The target was an ArnR1-like winged helix-turn-helix domain-containing protein from Candidatus Bathyarchaeota: MTGKRSEFEVVADILRAAALGSKESEVMAGCGLDREAFEKYMPAMVVLKLVSVEKEEGENFYRTTSRGLEFLRFYHGLKWLLWGKKFDFLLINILTRLKKDRHPYYVR

The starting design was a 75-residue helical minibinder: MKEEVERLTREIRNAETIEELEKALMGLMIVATAMAEETRKTAPEKYEEFYQRSYQQMADLTVEGMENIARRAAQ

Predicted complex (target, then binder):
Amino acid sequence: MTGKRSEFEVVADILRAAALGSKESEVMAGCGLDREAFEKYMPAMVVLKLVSVEKEEGENFYRTTSRGLEFLRFYHGLKWLLWGKKFDFLLINILTRLKKDRHPYYVR
Amino acid sequence: MKEEVERLTREIRNAETIEELEKALMGLMIVATAMAEETRKTAPEKYEEFYQRSYQQMADLTVEGMENIARRAAQ
Repeated sequence: MTGKRSEFEVVADILRAAALGSKESEVMAGCGLDREAFEKYMPAMVVLKLVSVEKEEGENFYRTTSRGLEFLRFYHGLKWLLWGKKFDFLLINILTRLKKDRHPYYVR
Repeated sequence: MKEEVERLTREIRNAETIEELEKALMGLMIVATAMAEETRKTAPEKYEEFYQRSYQQMADLTVEGMENIARRAAQ
């Protein structure tokens, strides 16, 4: 798999992985995150209070907060709507560009 | 909070790339999430209406922003 997830998808994946509480290594493995990606997202998500962190046996333990669950609800609602609109929008845009490019000599 | 929503709304409408639009939308979703959490605590009977309204407003803005990006790219 070589596709790159959007930032929205990464945030949602982390929130789902930590929903029942998860160790740092479990979040990283479950979300397919290397150290760089984990450090990009998790600290910001903790600052925004989407995820809480506690020390447990000398290791960070992450748990999605009620605010994080609320974010997930918005994300899932928008994902359903935007996927449909995004495809329609992109298709119309591509067709509009192809139509415009096919008639260069008739436009000043 | 209201000023932040207005700023993020303008950023969505004026985004030049999908990446810029996504960043502004993420910010707006974070604000909406905090407001929904507050509504759930202080006026739980109004929570579902607030969620549905916020969801629809963000969806409409996103479509508008995507259309604006496409229009600029076609020029």

The site lay mostly on the target's helices. Its core was a hydrophobic surface formed by Phe8, Phe71, Phe74 and Leu78, extending to Leu48 and Leu81, with a charged edge made of Arg67, Glu70 and Arg73. The binder met it with two helices. Helix 2 ran from the target's Phe8 across Phe71 to Arg67, while helix 3 followed the target from Glu70 past Gly77 to Lys85.

All structures and binding effects described here came from computation rather than experiment. Each trial mutated the working design, meaning the best design found up to that point.

## Trial 1: E6R

E6R was predicted to be harmless, with no real gain either. Position 6 sat on the binder's helix 1, and neither glutamate nor arginine made a lasting contact with the target, which probably explains why reversing the charge mattered so little. The working design kept Glu6.

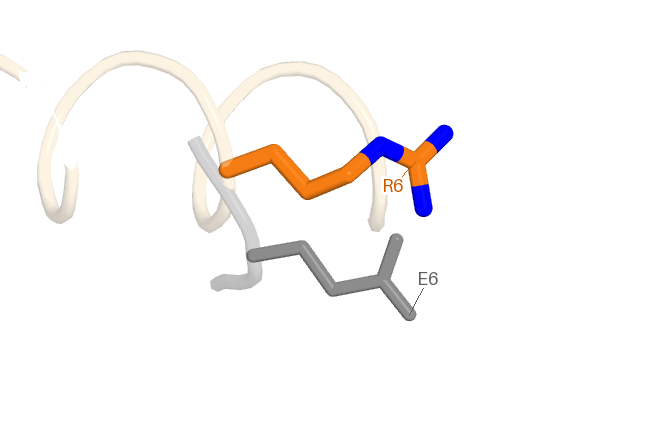
E6R, with the old side chain in gray and the new one in orange; target residues, blue in other close-ups, are too distant to appear. Only one of the repeated predictions is pictured each time, with dashes for its possible hydrogen bonds; the description keeps to bonds found in a majority of the models.

## Trial 2: M26W

M26W was inferior by the score. On binder helix 2, Met26 had rested against the target's Glu7 and Phe8. Tryptophan kept Phe8 and reached Val11 and Phe71, but gave up Glu7. Touching more hydrophobic surface was not enough, perhaps because a rigid, bulky ring fitted this spot less comfortably than flexible methionine. Met26 stayed.

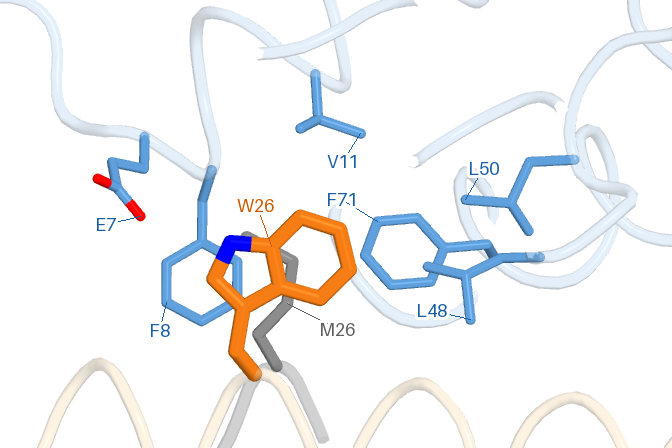
M26W beside the target's Glu7, Phe8, Val11 and Phe71.

## Trial 3: Y51E

Y51E was expected to hurt badly and was dropped. Tyr51, on binder helix 3, had lain against the target's Arg73 and Phe74 and hydrogen-bonded to the Arg73 backbone. With glutamate there, the binder could not be placed reliably on the target. An acid might seem a natural partner for arginine, but it probably could not replace the ring's packing or the hydroxyl's hydrogen bond.

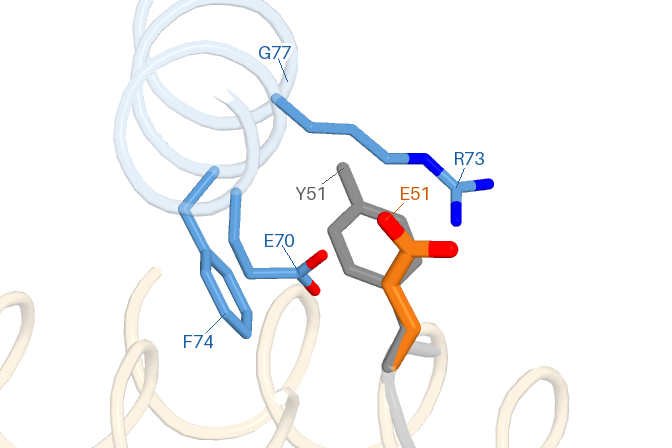
Y51E overlaid on the working design's pose, with the target's Glu70, Arg73, Phe74 and Gly77.

## Trial 4: A36K+T62I

Together, A36K+T62I were predicted to be very harmful. Ala36 on binder helix 2 had sat against the target's Glu70 and Phe74, while Thr62 on helix 3 only grazed Leu82. The variant gave no trustworthy model of the complex. A long lysine may have crowded a space suited to alanine, even with an acid nearby, but neither mutation was tested alone. Both were discarded.

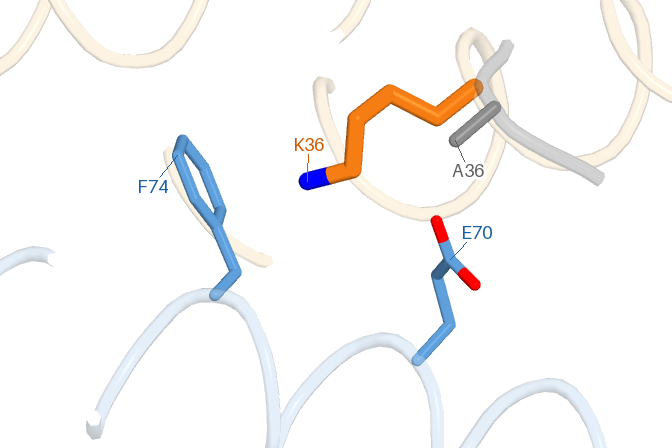
A36K next to the target's Glu70 and Phe74.

## Trial 5: M26E

By the score, M26E was far inferior. The binder's Met26 had touched the target's Glu7 and Phe8, and the glutamate variant had no dependable docked position. Placing a negative charge beside another acid and an aromatic ring was probably costly. Taken with the tryptophan result, this suggested a preference for a nonpolar side chain of moderate bulk, and methionine again remained.

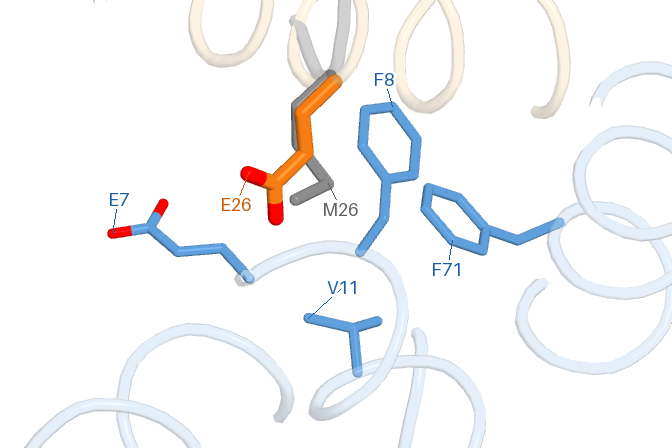
M26E superimposed on the working design's pose, near the target's Glu7, Phe8, Val11 and Phe71.

## Trial 6: E48T

E48T was predicted to be strongly harmful. Glu48 on binder helix 3 had formed a salt bridge with the target's Arg73, whereas the short, neutral threonine found no consistent partner. That charge pair may have been especially valuable because the binder's own Arg40 lay close to Arg73, and a nearby acid could offset their repulsion. Glu48 was retained.

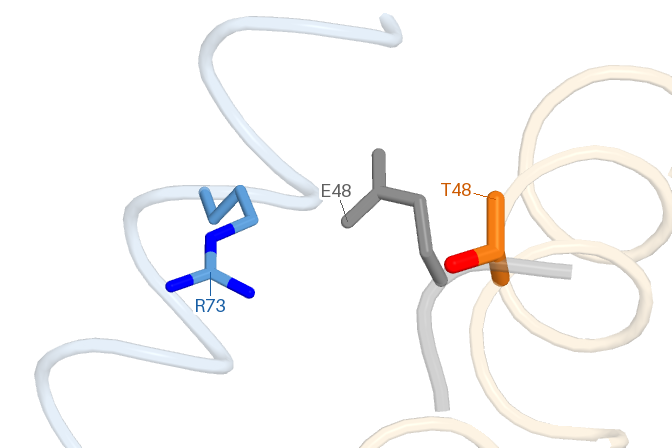
E48T and the target's Arg73.

## Trial 7: E38D+A59V

E38D+A59V was expected to help, and the variant became the working design. On binder helix 3, Ala59 had touched only the target's Leu81, while valine reached Leu78 as well. Position 38 on helix 2 had no persistent target contact with either acid. Fuller packing against the leucines was the likelier explanation, although the paired mutations could not be credited separately.

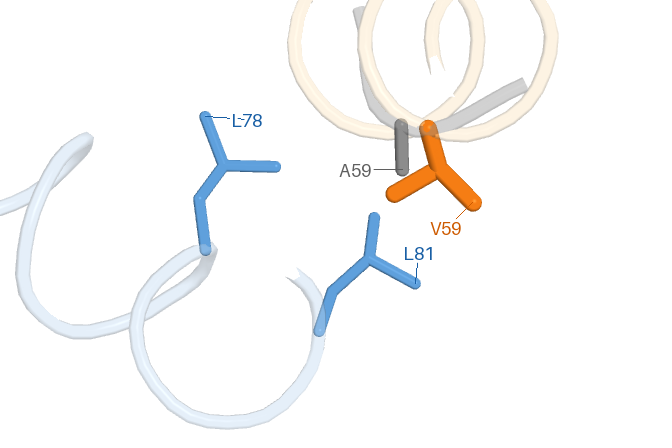
A59V with the target's Leu78 and Leu81.

## Trial 8: M29V

M29V was superior by the score and was carried forward. Met29 on binder helix 2 had reached into the hydrophobic core among the target's Phe8, Phe71, Phe74, Tyr75 and Leu78. Valine held on to the phenylalanines but let go of Tyr75 and Leu78.

Other contacts shifted too. The binder's Leu25 picked up the target's Leu78 and its Ile18 met the target's Lys86, while its Ala36 lost touch with Phe74. A compact side chain may have let the helix settle more comfortably, with a neighbor covering some of the vacated surface.

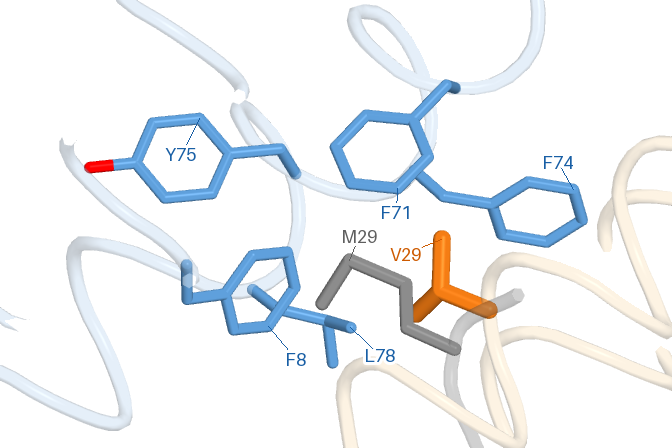
M29V among the target's Phe8, Phe71, Phe74, Tyr75 and Leu78.

## Trial 9: A32N

A32N was expected neither to help nor to hurt. Alanine and asparagine at this position on binder helix 2 both leaned on the target's Phe74. There appeared to be room for a somewhat larger, polar side chain, but the amide gained no hydrogen bond to the target. The working design kept Ala32.

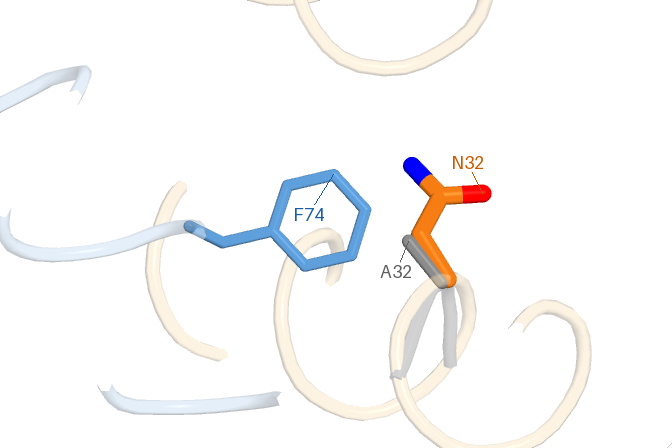
A32N beside the target's Phe74.

## Trial 10: L25F+Y51N

The L25F+Y51N variant was far inferior by the score and was set aside. Leu25 on binder helix 2 had nestled against the target's Phe8, Leu78 and Leu82, and the binder's Tyr51 still engaged Arg73 and Phe74. No convincing arrangement of the mutated complex emerged. Losing the tyrosine was a plausible cause, given Y51E, but the larger ring at position 25 could also have contributed.

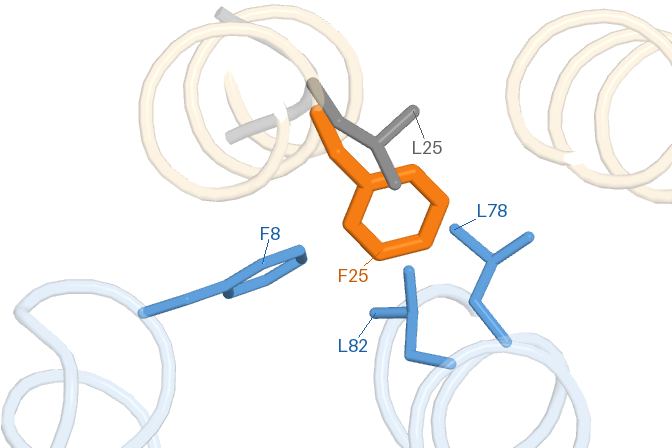
L25F laid onto the working design's pose, with the target's Phe8, Leu78 and Leu82.

## Trial 11: I30T+T33A

I30T+T33A was expected to hurt severely, so neither mutation was kept. On binder helix 2, Ile30 had covered the target's Leu48 and Phe71, and Thr33 had fitted against Arg67, Glu70 and Phe71. The variant's placement was too uncertain to read new contacts. Shrinking both side chains, and making position 30 more polar, probably weakened the packing around Phe71, though each mutation's share was unknown.

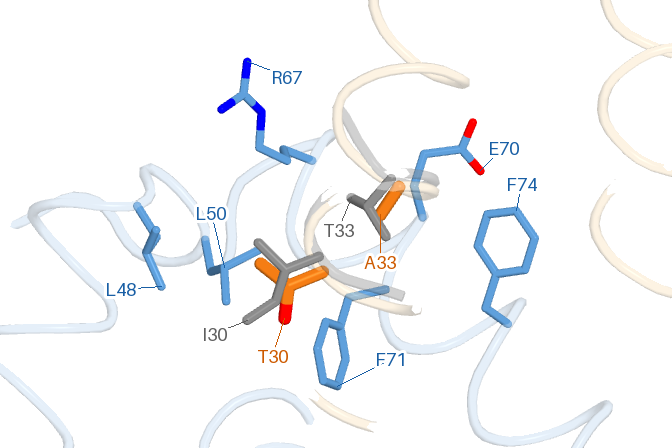
I30T+T33A overlaid on the working design's pose, with target residues including Leu48, Arg67, Glu70 and Phe71.

## Trial 12: K46R

K46R came out about level by the score. Neither lysine nor arginine at this position on binder helix 3 held a contact with the target, and the positive charge was preserved. Elsewhere, a hydrogen bond appeared between the binder's Thr33 and the backbone of the target's Phe71, without evident benefit. Lys46 stayed.

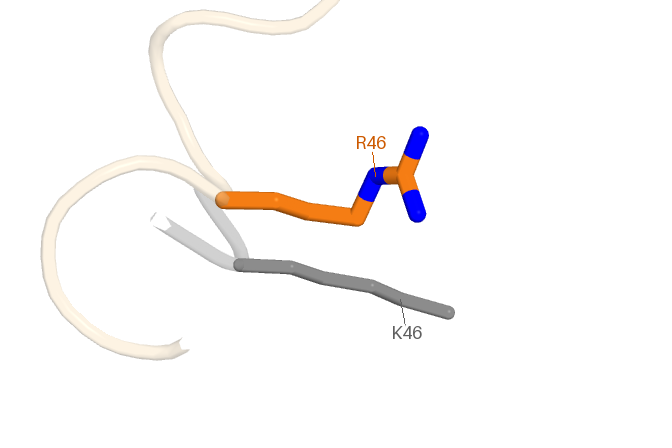
K46R, with no target residue near enough to be drawn.

## Trial 13: Y55L

Y55L was predicted to be helpful and joined the working design. Tyr55 on binder helix 3 had lain over the target's Gly77 and Leu78, with a hydrogen bond to the Gly77 backbone. Leucine gave up that bond, kept the packing and added Leu81.

The binder's Ala36 also regained the target's Phe74. Meanwhile, the target's Lys86 lost its contact with binder Ile18 and a salt bridge with binder Glu22, and the target's Leu82 parted from binder Leu25. A closer nonpolar fit over the glycine and between the leucines apparently outweighed those losses.

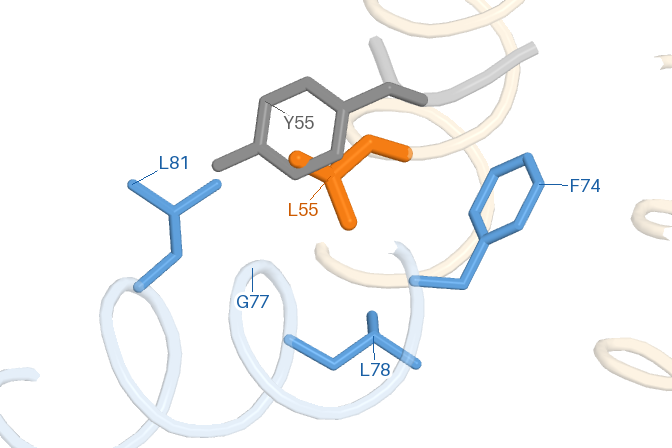
Y55L with the target's Phe74, Gly77, Leu78 and Leu81.

## Trial 14: L55A

L55A was predicted to be harmful. Where the binder's Leu55 had covered the target's Gly77, Leu78 and Leu81, alanine only brushed Phe74 and Leu78. The binder's Met58 gained a contact with Leu78, but that did not make up the difference. Glycine leaves a shallow hollow on a helix surface, and leucine seemed to fill this one better than either tyrosine or alanine. Leu55 was kept.

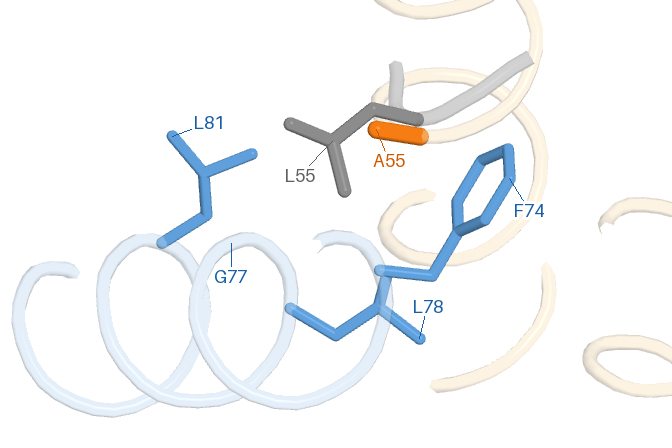
L55A facing the target's Phe74, Gly77, Leu78 and Leu81.

## Trial 15: M66R

M66R was predicted to be harmless but no improvement, and was not adopted. Toward the end of binder helix 3, methionine had skimmed the target's Phe89, and arginine made similarly faint contact with Leu82. The position was probably too peripheral for a new charge to matter much.

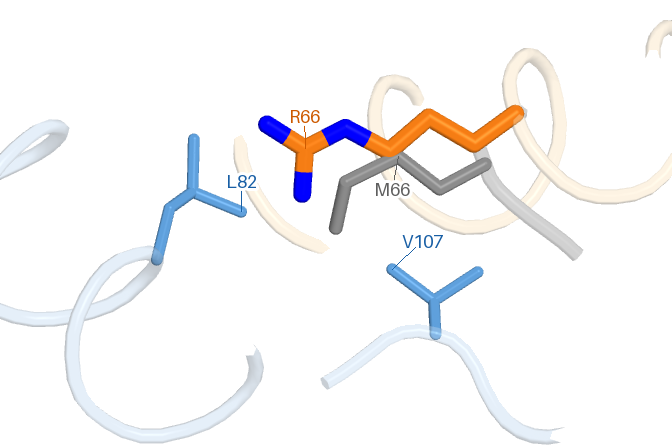
M66R with the target's Leu82 and Val107.

## Trial 16: T33P

T33P was far inferior by the score, and the binder kept Thr33. Proline preserved the contacts with the target's Arg67, Glu70 and Phe71 and added Phe74. The binder's Ala34 also met Arg67, and its Glu37 hydrogen-bonded to the target's Ser66.

Earlier along binder helix 2, however, Met26, Val29 and Ile30 lost contact with the target's Glu7, Phe74 and Phe71, respectively. Proline cannot donate the backbone hydrogen bond that a helix relies on, so it may have distorted the helix and loosened this hydrophobic stretch.

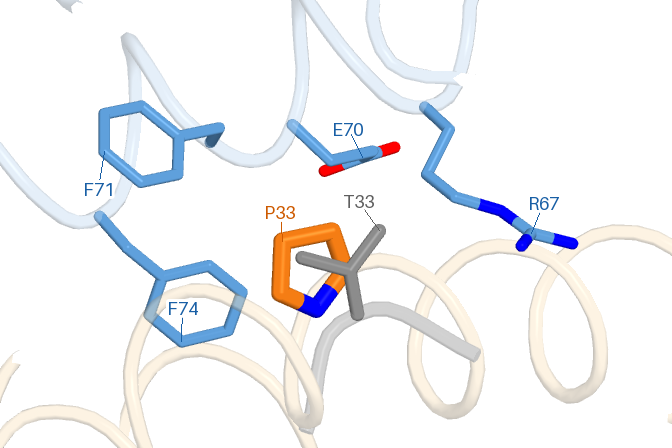
T33P among the target's Arg67, Glu70, Phe71 and Phe74.

## The final design

The best design overall came from trial 13, carried M29V+E38D+Y55L+A59V, and was far superior to the start by the score: MKEEVERLTREIRNAETIEELEKALMGLVIVATAMAEDTRKTAPEKYEEFYQRSLQQMVDLTVEGMENIARRAAQ

Its interface was predicted with confidence. In that model, the binder's Val59 lay against the target's Leu81 and Leu82, while binder Leu25 and Leu55 covered the target's Leu78.

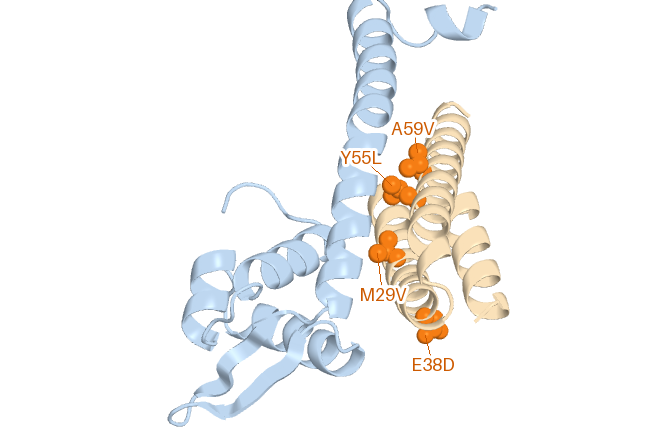
The final complex, with the target in pale blue, the binder in pale orange and the side chains that differ from the start as orange spheres.

## What this target wants from a binder

The predictions favored well-sized nonpolar side chains over the target's hydrophobic core. On binder helix 2, that meant flexible methionine at 26 and compact valine at 29, facing the target's Phe8 and Phe71. Leu25, Ile30, Thr33 and a small Ala36 completed that face of the binder and looked worth preserving, although much of the evidence came from paired mutations.

On binder helix 3, the predictions favored tyrosine at 51 against the target's Arg73 and Phe74, leucine at 55 over Gly77, and probably valine at 59 beside Leu81. At the charged edge they favored glutamate at 48, paired with the target's Arg73. Salt bridges from binder Glu37 to target Arg67 and from binder Arg40 to target Glu70 were also modelled, but never tested directly.

The changes to avoid, by these predictions, were an acid or a bulky ring at binder position 26, proline within helix 2, alanine at 55, and the loss of Glu48 or Tyr51. Mutations at the outlying positions 6, 46 and 66 made little difference. Within the interface, a side chain's fit appeared to matter more than how far it reached.